# Designing a minibinder for V-type ATP synthase subunit F

The target is V-type ATP synthase subunit F from an Omnitrophica bacterium.

Target sequence: MKLKVIGSEKIVNLMRLTGVEGEVALDSQSALTALKTALQENAVVLMTYSLSKELTSEISALSRERPDFVILEIPEPGGEMPTIEETQKLLEESVGIKLR

Starting binder: MSEEEKELVKILVQGLQYQIEKNKGKSKLARRKQEKLVRALVEKGILPKEEAEEFLKEIRKQQ

The predicted pose of the binder on its target:
Amino acid sequence: MKLKVIGSEKIVNLMRLTGVEGEVALDSQSALTALKTALQENAVVLMTYSLSKELTSEISALSRERPDFVILEIPEPGGEMPTIEETQKLLEESVGIKLR
Amino acid sequence: MSEEEKELVKILVQGLQYQIEKNKGKSKLARRKQEKLVRALVEKGILPKEEAEEFLKEIRKQQ
Repeated sequence: MKLKVIGSEKIVNLMRLTGVEGEVALDSQSALTALKTALQENAVVLMTYSLSKELTSEISALSRERPDFVILEIPEPGGEMPTIEETQKLLEESVGIKLR
Repeated sequence: MSEEEKELVKILVQGLQYQIEKNKGKSKLARRKQEKLVRALVEKGILPKEEAEEFLKEIRKQQ
């Protein structure tokens, strides 16, 4: 099973120290292209949240099309993932619209 | 363990914790994908077995 990381140069370089392949993507469109290429290789994908948060619909669609597709969202080095509280707020917003 | 390896483990743990919370109450397929992911990280040698066992326990508790 192959692992591939998609993110900034910093996370890609960090992962390469362990022998994990990576592709640098600076925006969501480049990240989506890299993701589709990774799926041709049947890779398990590690993608930074800064990129994946902009690709929610596309990732969902790929997950439905590919039962073998596996992705892990990770922070950038020195960055953070949303907290549990922030995650709950994001889910609430996806169900309804809040303009406050 | 080197400082880079510690940072990488921290990054993976943060991602896994987020994914487990996001996937609470999701399908058995989603749980199976999470287990496959954790095992792949151990197989590649980037996630310590001790950390992986804790995540596998947590994933299995979600049913």

All structures and effects described here come from a structural model, so they are plausible predictions that no experiment has checked.

## The binder's first and second helices

What happens if the starting binder takes E4I, I11A, Q14I and K33E together? Its E4 rests on target L14 and L17, its I11 on target I11, I74, P75 and P77, and its Q14 on target P75. Binder K33 lies against target P67 and V70 and hydrogen-bonds to the backbone of P67 and F69.

Prediction: A large loss, with no reliable placement of the binder. Alanine would leave a hydrophobic pocket underfilled, and glutamate cannot donate lysine's hydrogen bonds, but neither mutation can be blamed alone.

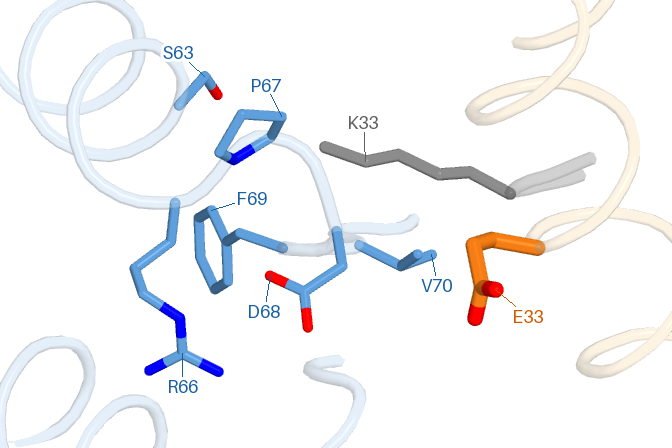
K33E near target P67, F69 and V70, with the old side chain in gray, the new one in orange and target residues in blue. Dashes in these pictures mark polar contacts in a single prediction; only those that persist from model to model count as bonds in the text.

How do E4Q, L16V, L37I and L41Y fare? Besides E4, these replace binder L16, which touches target L72, binder L37, on target V70 and L72, and binder L41, on target L3.

Prediction: The modelled interface deteriorates sharply. Q4 and I37 keep the old contacts, but V16 hardly reaches target L72, and Y41 leaves target L3 for L46 and L72. Binder K44 loses its hydrogen bond to the backbone of target G19. A shorter side chain and a bulkier one may together upset the fit.

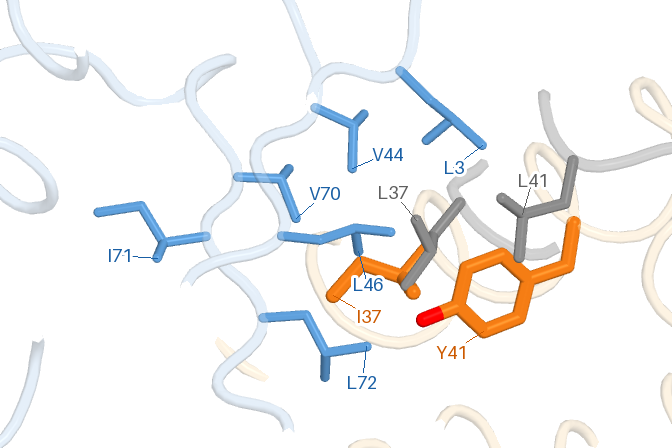
L37I and L41Y with target L3, L46, V70 and L72.

Can binder G15, which only grazes target L72 through P75 and M81, accept G15D?

Prediction: This mutation is predicted to destabilize the complex severely, leaving no dependable binding pose. The helix probably lies so close to the target here that a charged side chain has neither room nor water around it.

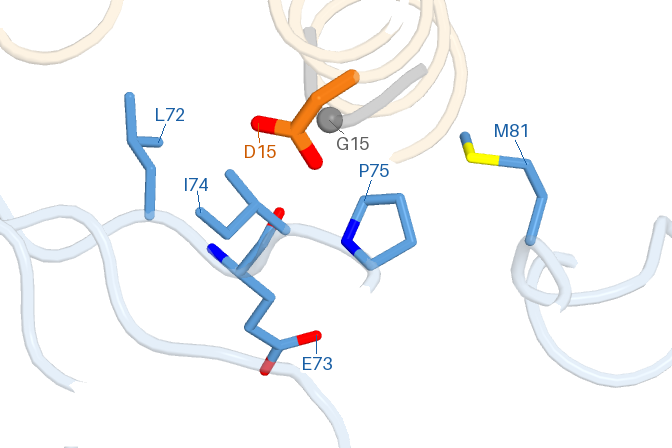
G15D with target L72, E73, I74, P75 and M81.

What about L12Y, L16I, K36I and L41I? Binder L12 brushes target M15, L46 and L72, and binder K36 lies on target M1. The leucines at 16 and 41 meet target L72 and L3, respectively.

Prediction: This candidate is a poorer predicted binder. Y12 settles on target M15 and L46, I16 keeps L72, and I36 adds V70. However, I41 loses target L3, binder Y18 leaves target T87, and binder Q19 loses both target L72 and its hydrogen bond to the I71 backbone. The added hydrophobic contacts seem to come at the expense of the fit elsewhere.

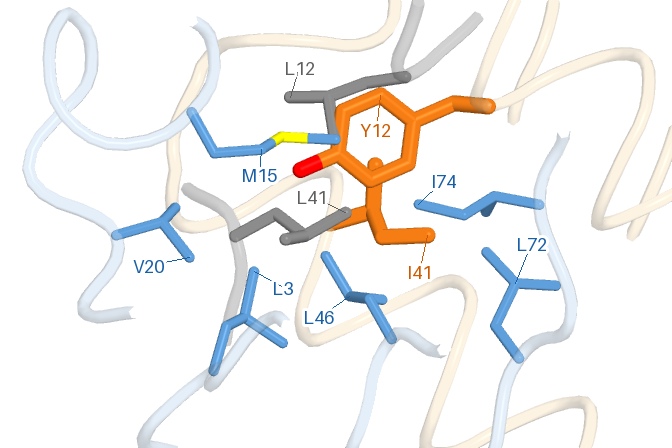
L12Y and L41I with target L3, M15, L46 and L72.

## The target helix around L14

What do E4Q and L8S do? Binder E4 touches target L14 and L17, while binder L8 covers target L14, M15 and T18.

Prediction: The modelled interface is about as good as before, and the starting design stays. Q4 keeps both partners, but S8 retains only target M15, and binder I46 loses target T18. Position 8 apparently does not need a large side chain.

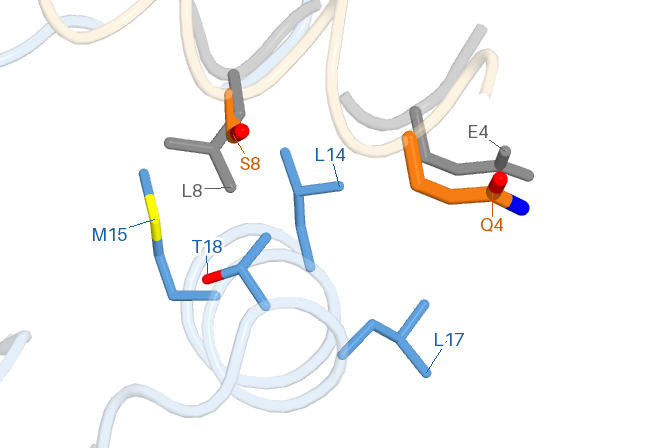
L8S and E4Q with target L14, M15, L17 and T18.

What if I11W puts a larger side chain where binder I11 nestles among target I11, I74, P75 and P77?

Prediction: It is predicted to weaken binding greatly. W11 reaches target L14 and E76 but loses I74, while binder E4 leaves target L17 and binder K44 loses its bond to target G19. The ring is probably too big for the pocket and shifts the binder.

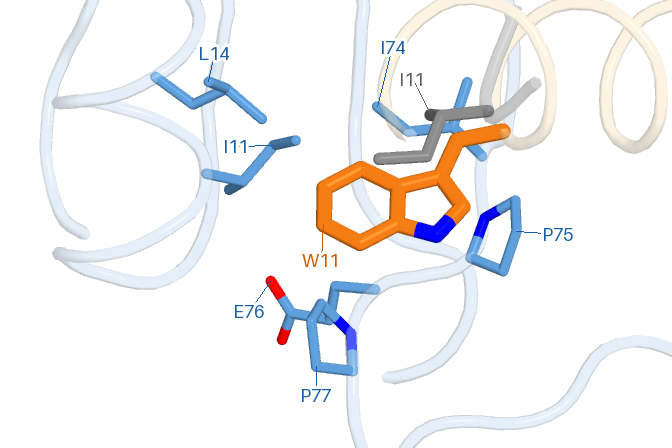
I11W with target I11, L14, I74, P75, E76 and P77.

And what of L8V, which shortens the binder leucine lying on target L14, M15 and T18?

Prediction: The modelled interface improves, and this becomes the best design so far. V8 keeps the same partners, though binder I46 loses target T18. The contacts do not explain the gain; perhaps valine fits more comfortably than leucine while covering surface that serine leaves bare.

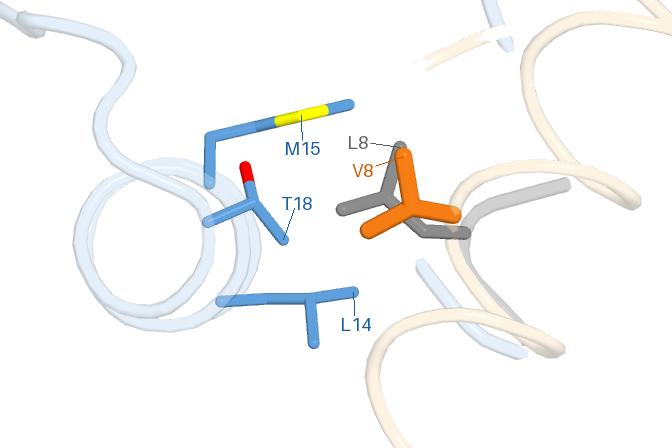
L8V with target L14, M15 and T18.

## The target surface from M81 to T87

With V8 in place, how do E21R and I46V perform? Binder E21 rests on target I84, and binder I46, in a loop, now touches target V20.

Prediction: The pair is predicted to stabilize the complex, and both mutations are carried forward. R21 keeps target I84 and hydrogen-bonds to T87 and the backbone of P82, whereas V46 barely meets the target. Binder L12 also gains target L46. Arginine's reach and hydrogen-bond donors offer a likely explanation, though its effect is not isolated.

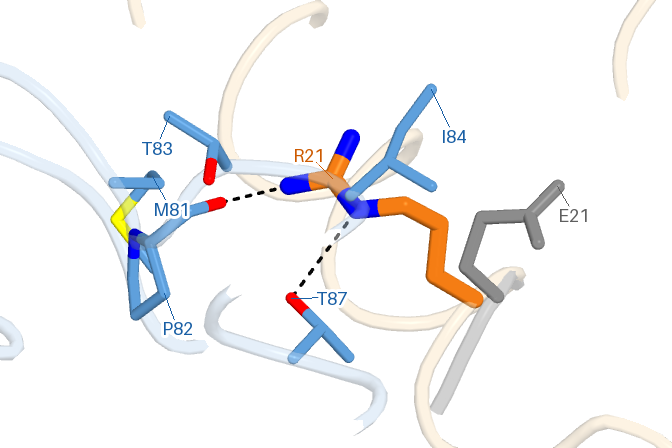
E21R with target P82, I84 and T87.

What follows from Y18L and L41K? In the best design so far, binder Y18 spans target Y49, E73, M81, P82 and T87, and binder L41 sits on target L3.

Prediction: The predicted loss is large, and the model finds no convincing pose. Leucine lacks the ring's broad surface, and lysine brings a charge to a hydrophobic patch. Either or both could be responsible.

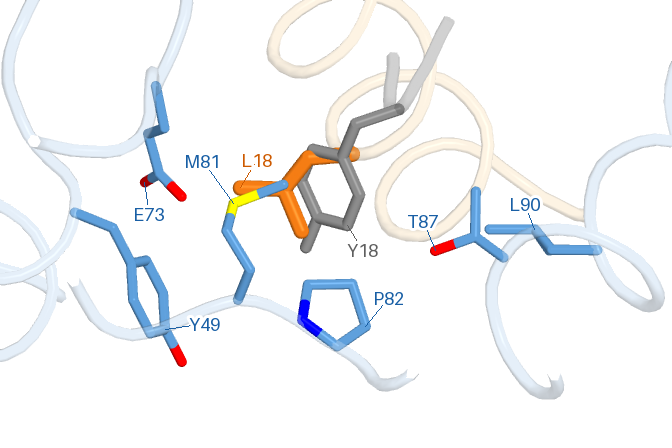
Y18L with target Y49, E73, M81, P82 and T87.

## The target strand around L72 and the nearby loops

Do R31S, R32E, L37I and K61E make a difference? Binder L37 lies on target V70 and L72; the others have no lasting contact with the target.

Prediction: There is no appreciable change, and the mutations are not kept. I37 holds the same partners and the other positions stay clear of the target. Binder L12 loses target L46, and binder K33 loses a hydrogen bond to the backbone of target R66, at no evident cost.

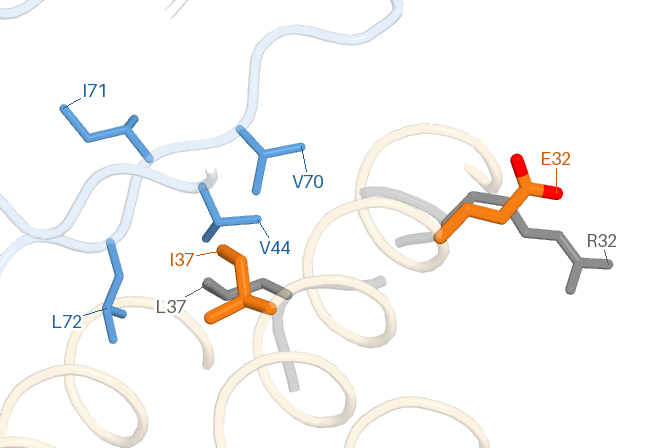
L37I and R32E, with target V44, V70, I71 and L72.

What does Q19D do alone? Binder Q19 touches target L72 and hydrogen-bonds to the backbone of target I71.

Prediction: Predicted binding holds level, so Q19 stays. D19 keeps target L72 without the hydrogen bond, which suggests that this bond contributes little.

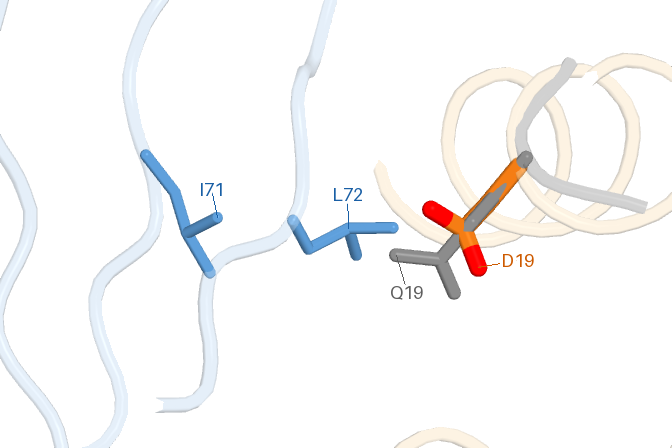
Q19D with target I71 and L72.

Suppose Q19D and L37I, whose original residues both touch target L72, are combined with Q14K and E50A? Binder Q14 now rests on target P75 and hydrogen-bonds to the backbone of target G79, while binder E50 has no steady partner.

Prediction: The combination is predicted to strengthen binding and becomes the best design so far. K14 keeps glutamine's contacts and adds packing and a salt bridge with target E80. D19 and I37 still meet target L72, and A50 stays clear. Since Q19D and L37I each appeared in a neutral candidate, the new charge pair is the likeliest cause, although Q14K is not tested alone.

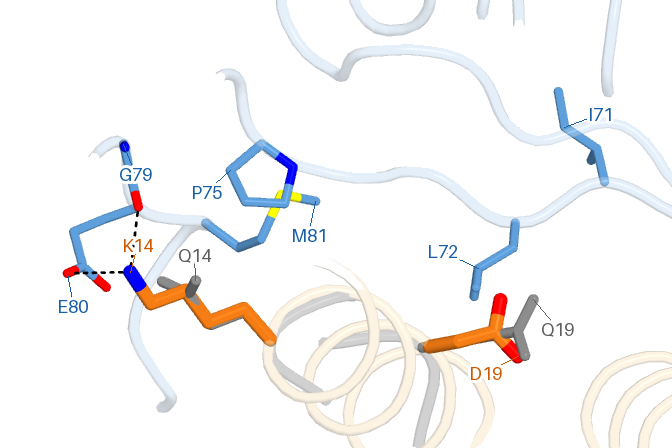
Q14K and Q19D with target I71, L72, P75, G79 and E80.

## The rim of the interface and the binder's outer surface

How much does E4A matter, now that binder E4 touches only target L14?

Prediction: Neither a gain nor a loss emerges, and E4 is retained. A4 touches target L17 instead, so this edge position seems undemanding.

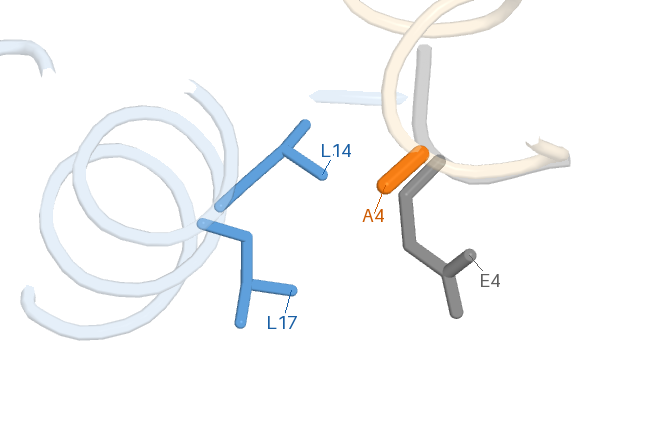
E4A with target L14 and L17.

What about Q62N, in the binder's third helix, where Q62 has no regular contact with the target?

Prediction: The complex is predicted to be about as stable, and Q62 remains. N62 is also out of contact, as expected for a conservative change so far from the interface.

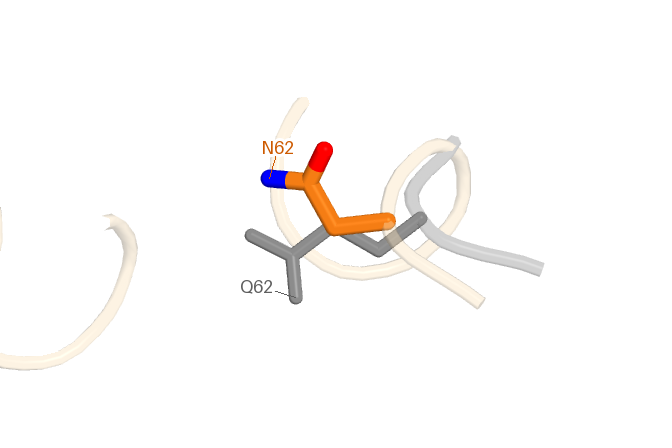
Q62N, with no target residue close enough to be drawn.

Does the charge reversal E54R register, at another third-helix position without a steady target partner?

Prediction: The modelled interface is essentially unchanged, and the mutation is set aside. R54 finds no partner either, so its charge probably has little to act on.

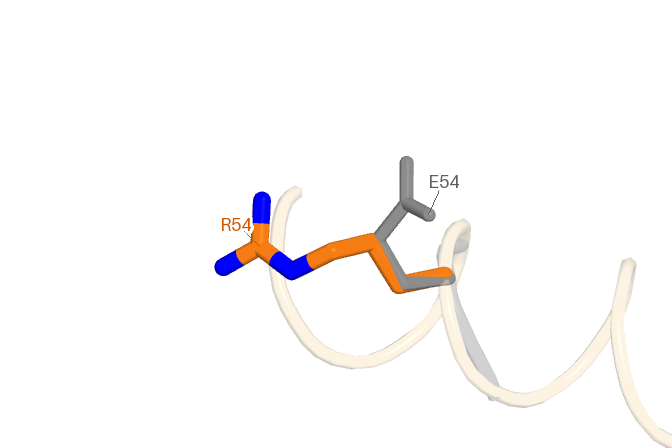
E54R, with no target residue near enough to show.

What happens with D19P, where binder D19 lies against target L72?

Prediction: This is a far poorer predicted binder. P19 makes no stable contact, binder Y18 loses target T87, and binder R21 loses its bond to the backbone of target P82. Proline lacks the backbone NH that a helix needs, so it probably distorts the first helix and displaces its neighbours.

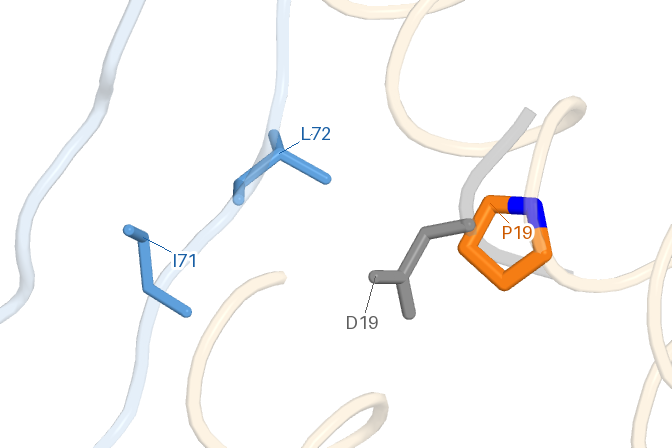
D19P with target I71 and L72.

How do R21Q and E43D compare? Binder R21 lies on target T83 and I84 and hydrogen-bonds to the P82 backbone, while binder E43 just skims target M1.

Prediction: Predicted binding is much the same, and neither mutation is adopted. Q21 keeps only target I84, and D43 makes no lasting contact. Arginine's hydrogen bonding thus looks dispensable here, which tempers the explanation offered for E21R and I46V.

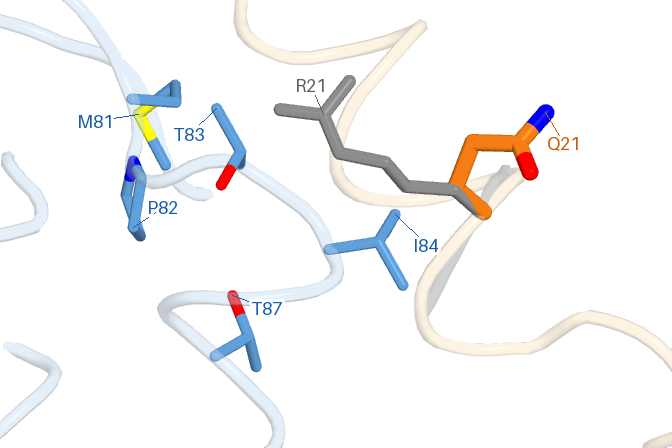
R21Q with target P82, T83 and I84.

What do E7S and D19S bring? Binder E7 touches target L14 and hydrogen-bonds to the backbone of target G78, and binder D19 touches target L72.

Prediction: The modelled interface neither improves nor deteriorates noticeably, so the best design so far stands. S7 only grazes target L14 and loses the hydrogen bond, and S19 hardly reaches target L72. Both original side chains appear to matter little.

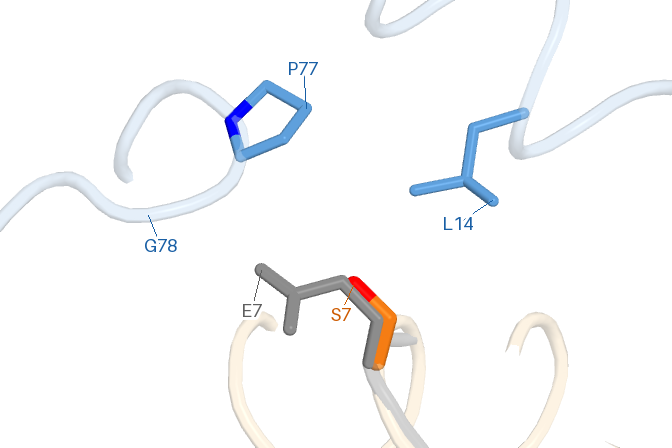
E7S with target L14, P77 and G78.

## The complex as a whole

The overall best design carries L8V, Q14K, Q19D, E21R, L37I, I46V and E50A. It is a far better predicted binder than the start, and its interface is modelled with confidence.

Final binder: MSEEEKEVVKILVKGLQYDIRKNKGKSKLARRKQEKIVRALVEKGVLPKAEAEEFLKEIRKQQ

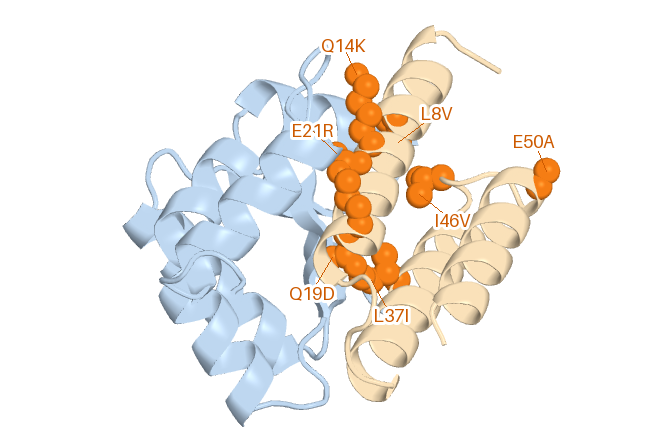
The whole final complex, with the target in pale blue, the binder in pale orange and the side chains that differ from the start as orange spheres.

What does this target want from a binder? The predictions favor a closely fitted hydrophobic face on the first helix: valine at binder position 8 against target L14, M15 and T18, isoleucine at 11 in the pocket by target I74, P75 and P77, and glycine at 15. They also support keeping binder L16 on target L72, Y18 across target M81, P82 and T87, and L41 on target L3, though these were only changed alongside other mutations. At binder position 37, leucine or isoleucine suits target V70 and L72.

Around this core, the predictions favor lysine at binder position 14, beside target E80. The best design also keeps binder K22 paired with target E73, and binder K33 and K44 bonded to the target backbone at F69 and G19. Binder position 21 accepts arginine or glutamine, and 19 accepts glutamine, aspartate or serine. Positions 4 and 7 and the tested third-helix sites appear forgiving.

The clearest things to avoid, by these predictions, are tryptophan at binder position 11, aspartate at 15 and proline at 19, which probably overfill a pocket, bury a charge and distort the main binding helix, respectively.